A nanobody against a helical patch of molybdopterin-guanine dinucleotide biosynthesis protein B

The surface covered by this nanobody was made of the target's C-terminal helix and the end of an earlier helix, with a little adjoining loop. It offered small and hydrophobic side chains interspersed with arginines and a glutamate. The target was molybdopterin-guanine dinucleotide biosynthesis protein B from Cohnella. All structures and binding effects described here were computed, and none was measured.

Target sequence: MSAQPPVIQIVGYADSGKTTLLCALVRHLTSLGMTVATLKHHGHPPEGEADNAALDLPDKDTWLHLAAGAVGTGASSSALSAVWTPGEASLEGLAARLPPADLILAEGFKRASYAKWVLLREPRDIVLLDTLSNVIGVSACFPFSHPSLPVLDRDEVERIAAMAIAAVRR

Starting nanobody: QVQLQESGGGLVQAGGSLRLSCAVSGIAVSDLFMYWYRQAPGKQRELVAIIAFNGGTNYADSAKGRFTISRDNTKNTVYLQMDNLKPEDTAVYYCNAIGAYGEYWGQGTQVTVSS

Folding the sequences together gives this model.
């Protein structure tokens, strides 16, 4: 019986601290012996640049393979391997390609429906709580409380991890 | 109703040992992240040890090598074995649990280490 690992999304507007929190969660959970994989949604690139310009490529040869029309390309070194496919992929599609892990942490993907920990920079960001699906907790850079969601400071990494994982394990 | 009850605190000489217990009712400990925190007078509460639902553990630097967190799922109890105790370990020790439906705290148990 194959089961996709639980997915927790870290969501917020630009500069809300998503990457900082996600990296802190990875460090914490791996210190507890969990294996964690991550995904990130990149926003649209500046006008005139392709979305693949926002991703690191290992060398120009694989870029030339894609430009020539390959449906996908890959590279392998002694330390790292990568596969690139043209076009935007869904969170679920990317998750299916990850190595086995106990948990997936995804940065962004606002339109996906997995459990979300939401980062609020300022009071006007509160609208995210009304528009996003499956919100399980909030961290805000300003005084904030919620009648039914846990609200934790971004630096309460251990507690955020515990609450988010408990929510997706049930 | 989820409840956490600490026990096992007391007065001990430096170099001695204590084992704290946190008995949990209302929810299985295997579904929880379980923590020991401590708070000395006039100081901020600090994390001492963690045991996750998968059995993974981690410790604050001040506890590494001296303290061991463990869990007995059949007794629904979490333990903190504290060895080679020092006067600076004197504090109220709190059991803390986080699960799907909330966060829970015990009332604390006093540990006093005399020199």
């Amino acid at each position: 019986m194959s089961a996709q690992p639980p997915v927790i999304q870290i969501v917020g507007y630009a500069d809300s601290g998503k990457t900082t929190l996600l990296c802190a969660l990875v460090r914490h959970l791996t210190s507890l012996g969990m294996t964690v994989a991550t995904l990130k949604h990149h926003g649209h690139p500046p006008e005139g640049e392709a979305d693949n310009a926002a991703l690191d490529l290992p060398d120009k040869d694989t870029w030339l393979h894609l430009a020539a029309g390959a449906v996908g390309t890959g590279a392998s070194s002694s330390a790292l391997s990568a596969v690139w496919t043209p076009g935007e992929a869904s969170l679920e599609g990317l998750a299916a390609r990850l190595p086995p892990a106990d948990l997936i942490l995804a940065e962004g993907f606002k339109r996906a429906s997995y459990a979300k920990w939401v980062l609020l920079r300022e009071p006007r960001d509160i609208v995210l709580l009304d528009t996003l699906s499956n919100v399980i907790g909030v961290s805000a850079c300003f005084p904030f409380s919620h009648p039914s969601l846990p609200v934790l400071d971004r630096d309460e990494v251990e507690r955020i991890a515990a609450m988010a994982i408990a929510a997706v394990r049930r | 109703q989820v409840q956490l009850q600490e026990s096992g605190g007391g007065l001990v000489q430096a170099g001695g040992s204590l084992r704290l217990s946190c008995a949990v009712s209302g929810i299985a400990v295997s579904d929880l992240f379980m923590y020991w925190y401590r708070q000395a007078p006039g100081k901020q509460r600090e994390l001492v040890a963690i045991i996750a639902f998968n059995g993974g553990t981690n410790y604050a630097d001040s506890a590494k090598g001296r303290f061991t967190i463990s869990r007995d799922n059949t007794k629904n109890t979490v333990y903190l074995q504290m060895d080679n105790l020092k006067p600076e370990d004197t504090a109220v020790y709190y059991c803390n649990a986080i699960g799907a439906y909330g966060e829970y705290w015990g009332q604390g148990t006093q540990v006093t280490v005399s020199s």

Residues are numbered sequentially along each chain, without an antibody numbering scheme. In the starting model, the binder's F33, F53 and I98 lay against a hydrophobic stretch that included the target's A162, M163 and I165. On either side, the binder's D31 and E103 formed salt bridges with the target's R169 and R159, respectively. This design served as the first lead, and every change below was made in the binder.

I98V/A100M appeared detrimental to predicted binding. In CDR3, I98 had rested against the target's R159, A162 and M163, and A100 against R170. The mutant could not be placed reliably on the target, so its contacts were unknown. Valine may have left a gap, or methionine may have crowded the end of the helix.

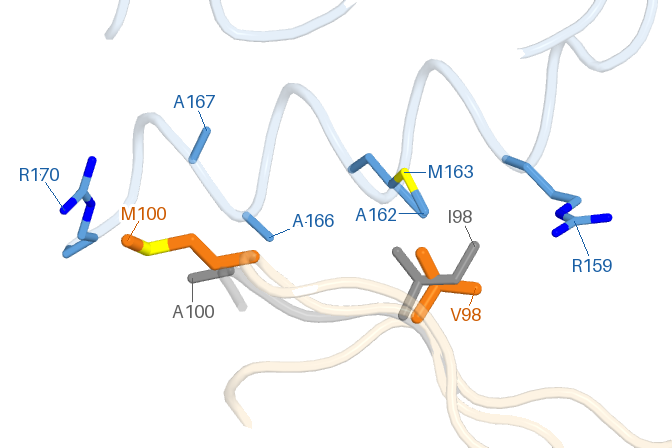
I98V/A100M near the target's R159, A162, M163, A166, A167 and R170, with old side chains gray, new ones orange and target residues blue. Here and below, any dashes link polar atoms that lie close in one sampled model; the discussion ignores those that don't recur across predictions.

For D31E/T57I/E103D, predicted affinity improved, and this mutant became the current lead. E31 in CDR1 kept the salt bridge to the target's R169, while position 57 in CDR2 still only grazed S31 and L32. The shorter D103 in CDR3 kept its bridge to R159 and also settled against M163. Elsewhere, the binder's L47 reached the target's E158 and N96 hydrogen-bonded to R159, although A100 slipped off R170. A closer fit around R159 was a plausible explanation, but no single change could take the credit.

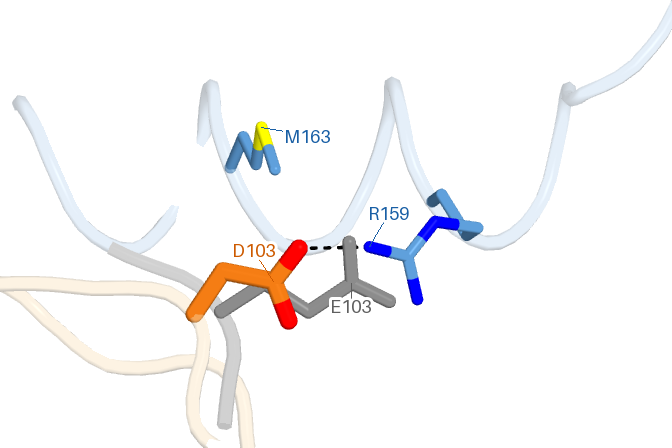
E103D beside the target's R159 and M163.

N58K made the binder superior to the current lead in modelled binding, and was carried forward. This CDR2 asparagine had hydrogen-bonded to the target's S31. Lysine instead made a hydrogen bond to H28 and a salt bridge to E158. The change was made alone, so the gain belonged to it, probably because a long, positive side chain could link the two helices and complement the glutamate's charge.

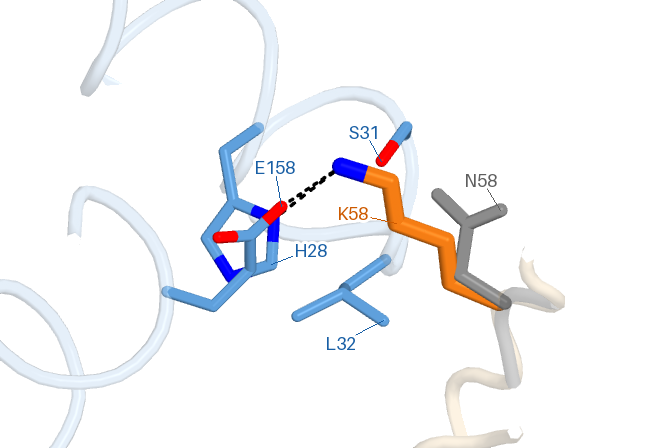
N58K among the target's H28, S31, L32 and E158.

Looking at F53L/I57Y/D103T, the computed verdict was strongly unfavorable. F53 in CDR2 had covered the target's M34, I165 and R169, whereas leucine held only R169. Threonine at 103 gave up the salt bridge and merely brushed R159 and M163, and Y57 remained as peripheral as isoleucine. The binder's L47 also left E158. Losing both hydrophobic cover and a charge pair likely explained the large drop.

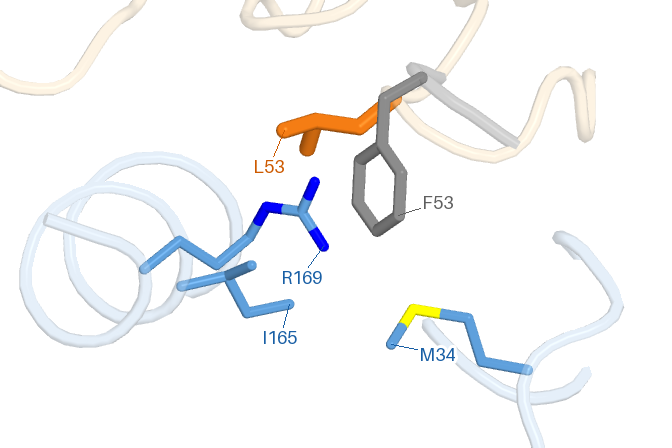
F53L with the target's M34, I165 and R169.

N96Y/Y101E, both in CDR3, amounted to a large downgrade in expected binding. Tyrosine at 96 lost the hydrogen bond to the target's R159. Y101 had no lasting contact in the current lead, and glutamate only skimmed M163 and R170. The binder's Y35 and Y37 lost their hydrogen bonds to the E158 backbone and R159, respectively, while new contacts formed at L32 and R169. This pattern suggested that the binder had shifted, perhaps to accommodate the ring at 96.

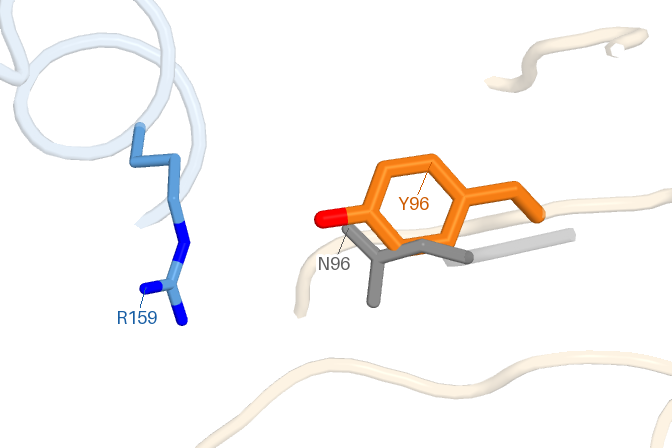
N96Y beside the target's R159.

I57Y/D103V was predicted to be detrimental to binding. Y57 again sat at the fringe of the target's S31 and L32. Valine at 103 kept the contact with M163 but could not form a salt bridge with R159. That loss was the likelier cause, although a cost from the tyrosine could not be excluded.

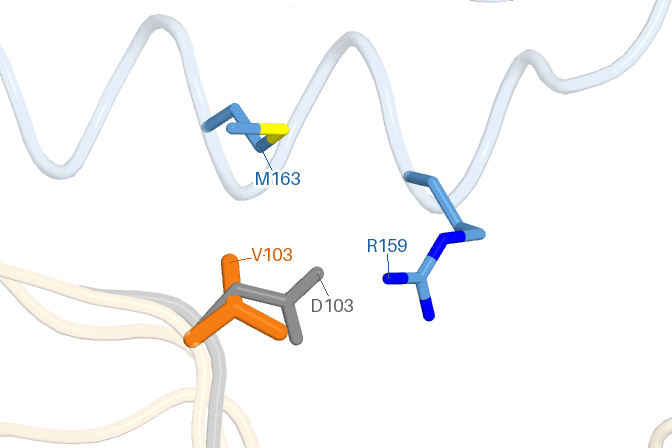
D103V with the target's R159 and M163.

With N96V/Y101N, predicted affinity was compromised. Neither new side chain held a consistent contact, and the hydrogen bond from 96 to the target's R159 was gone. The binder's Y35 and Y37 again lost their hydrogen bonds, and F33 now reached the target's L29 and L32. Since valine is much smaller than tyrosine, the missing polar group looked like a better common explanation than bulk, though position 101 had changed both times.

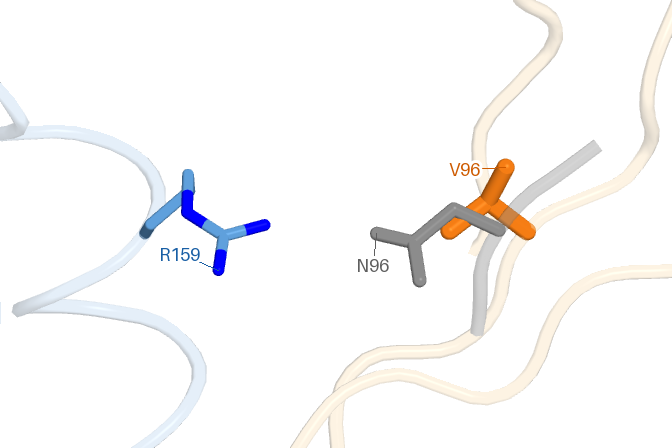
N96V next to the target's R159.

F53D/A100W left the binder far inferior to the current lead in computed binding. No trustworthy arrangement of the complex emerged. Aspartate put a charge where F53 had covered the target's M34 and I165 alongside R169, and tryptophan added great bulk where A100 had most recently lain against R170. Either could have been disruptive.

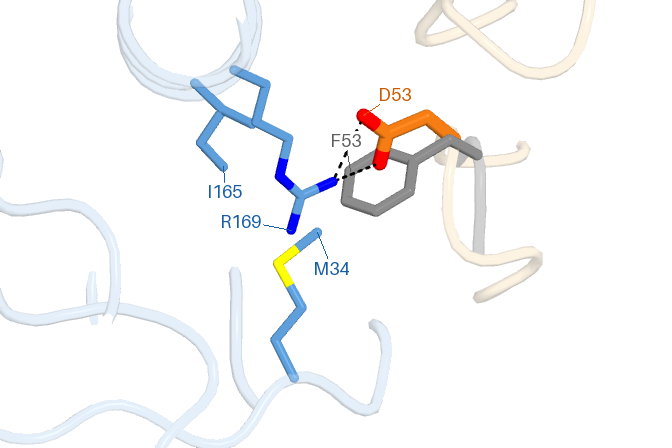
F53D near the target's M34, I165 and R169.

For Y35F/N54F, the predicted verdict was favorable, and the mutant became the current lead. Without its hydroxyl, position 35 in CDR1 lost the hydrogen bond to the backbone of the target's E158, but the ring lay against E158 and A162. In CDR2, N54 had hydrogen-bonded to the L32 backbone, whereas F54 covered L32 and M34, taking over M34 from F53. The binder's Y37 also lost its bond to R159. Added hydrophobic burial apparently outweighed the lost hydrogen bonds, although the two changes were not tested separately.

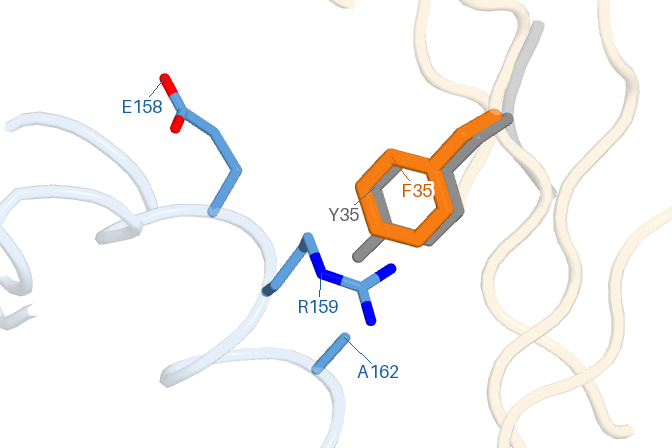
Y35F with the target's E158, R159 and A162.

D103Q came out as a neutral change for modelled binding and was not kept. Glutamine replaced the salt bridge to the target's R159 with a hydrogen bond and stayed against M163, while the binder's Y37 regained its bond to R159. A polar partner that reached the arginine thus seemed sufficient, even without a charge. The earlier threonine and valine had made no such bond.

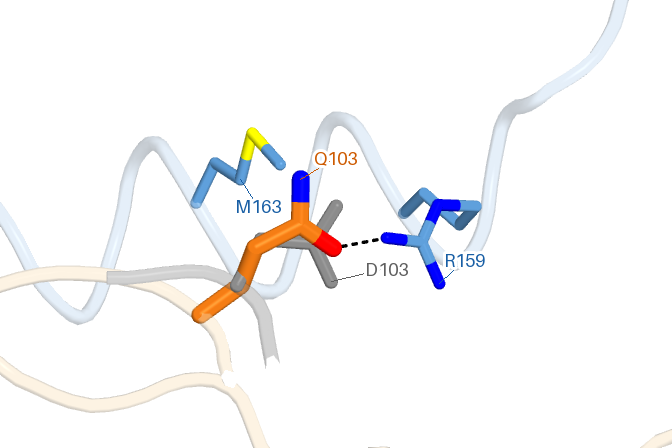
D103Q beside the target's R159 and M163.

G56T appeared detrimental in the binding prediction. This CDR2 glycine had hardly met the target's L32, whereas threonine lay against it and hydrogen-bonded to its backbone. The binder's F35 and W105 also gained contact with R159, but K58 lost its salt bridge to E158. The added contacts may have come at the price of a more valuable one, or the loop may have needed glycine's backbone freedom.

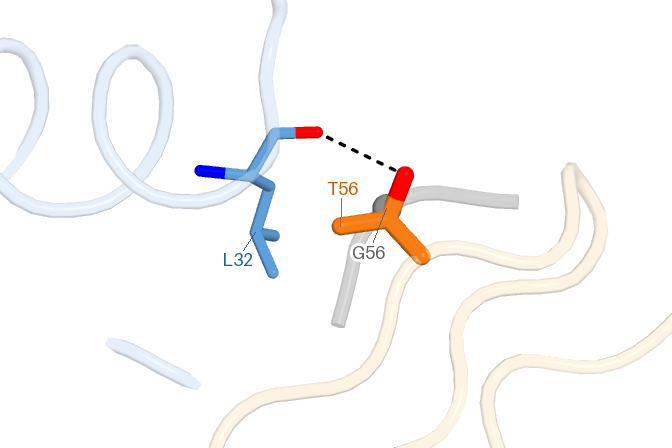
G56T next to the target's L32.

Under F33L/F53V/F54L, expected affinity was severely compromised, and the binder found no dependable position. F33 in CDR1 had covered the target's A162 and I165, F53 had covered I165 and R169, and F54 had covered L32 and M34. The replacements were all hydrophobic but smaller, which suggested that the size or flat shape of at least one ring mattered.

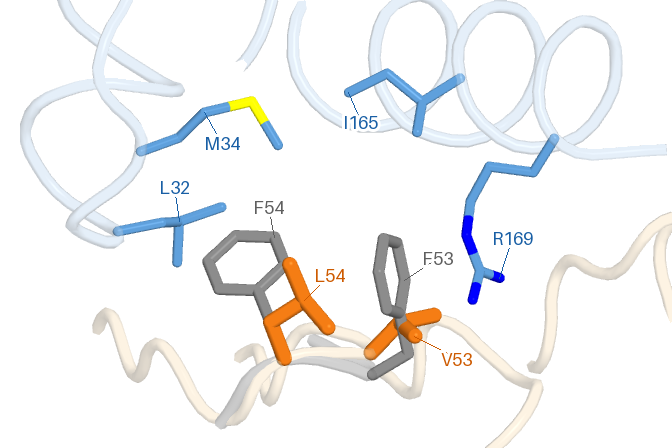
F54L and F53V, laid onto the earlier design's pose, with the target's L32, M34, I165 and R169.

Y101G left the binder on par with the current lead in predicted binding and was not adopted. Neither residue engaged the target persistently. The binder's F35 gained contact with R159, while A100 lost R170. The tyrosine therefore seemed dispensable, which cast further suspicion on position 96 in the earlier paired changes.

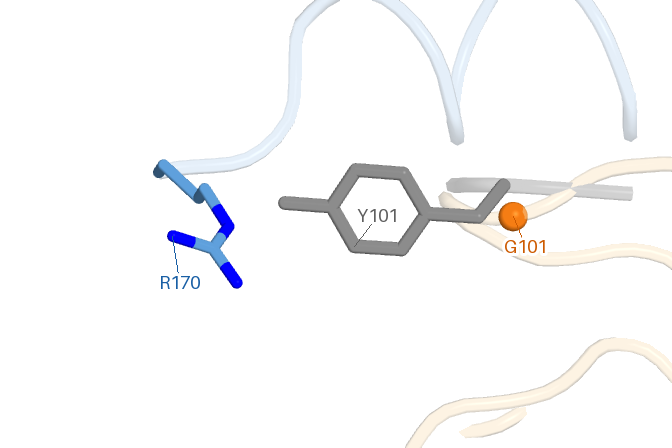
Y101G near the target's R170.

On G56L/G99L, the computed verdict was strongly unfavorable. Both glycines had been in only glancing contact, G56 with the target's L32 and G99, in CDR3, with A166. The mutant gave no credible complex to inspect. The leucines may have lacked room or distorted their loops.

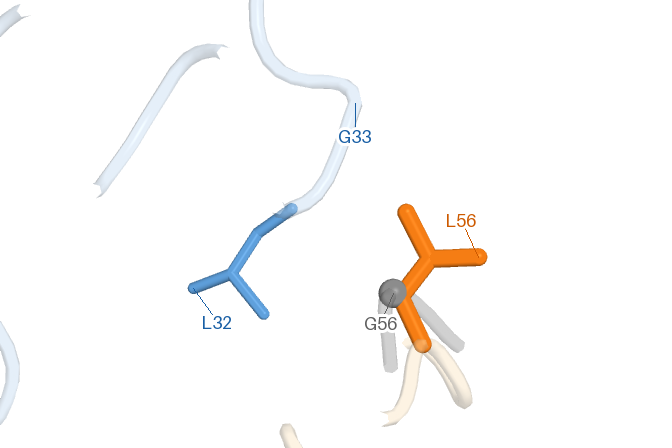
G56L with the target's L32 and G33.

F35L/G56S/G99F was a major downgrade to modelled binding. Leucine at 35 lost the close fit against the target's E158 and A162, only brushing E158 and R159. S56 made the same L32 contacts as threonine had, and F99 just skirted A166 and R169. The binder's A100 left R170, while Y101 moved onto I136 and A167 and W105 onto R159, hinting at a displaced CDR3. The damage could not be assigned to one change.

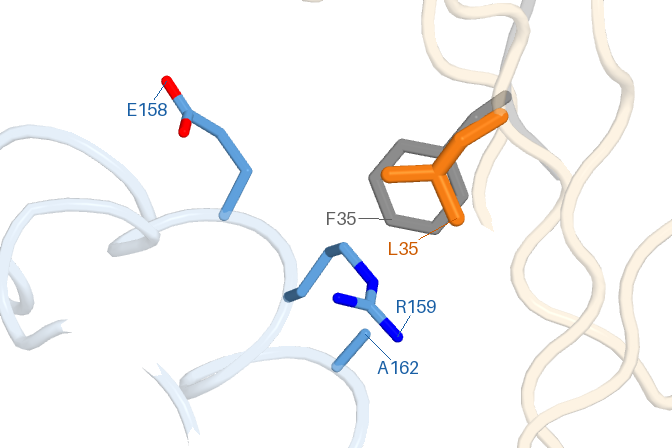
F35L beside the target's E158, R159 and A162.

The best design overall carried D31E/Y35F/N54F/T57I/N58K/E103D. It was predicted to bind far better than the start, with a confidently modelled interface.

Final nanobody: QVQLQESGGGLVQAGGSLRLSCAVSGIAVSELFMFWYRQAPGKQRELVAIIAFFGGIKYADSAKGRFTISRDNTKNTVYLQMDNLKPEDTAVYYCNAIGAYGDYWGQGTQVTVSS

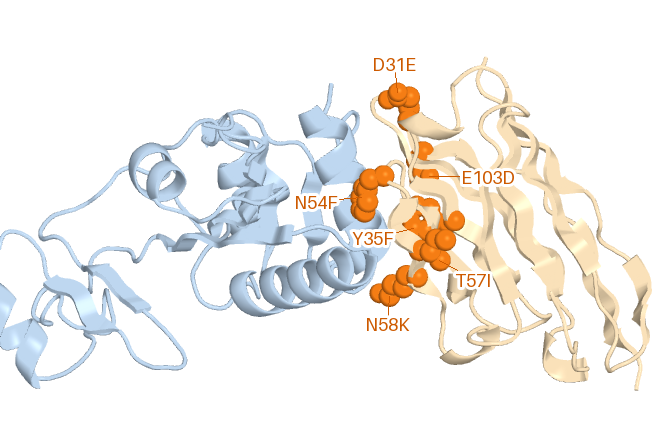
The whole final complex, with the target pale blue, the binder pale orange and side chains that differ from the start as orange spheres.

Taken together, the predictions favored broad hydrophobic cover with polar partners around it. Phenylalanines at binder positions 33, 35, 53 and 54, along with I98, covered the target's L32, M34, A162, M163 and I165, while the binder's L47 and I50 lay along E158. The clearest single gain was a lysine at 58, reaching the target's H28 and E158. The target's R159 was best served by N96 and a bonding partner at 103, either aspartate or glutamine, and R169 paired with an acidic residue at 31. Position 101 could do without its side chain. The predictions argued against shrinking the aromatic rings, removing the partners of R159 or replacing G56, and, on the evidence of combined changes only, against shortening I98 or adding bulk at 99 and 100.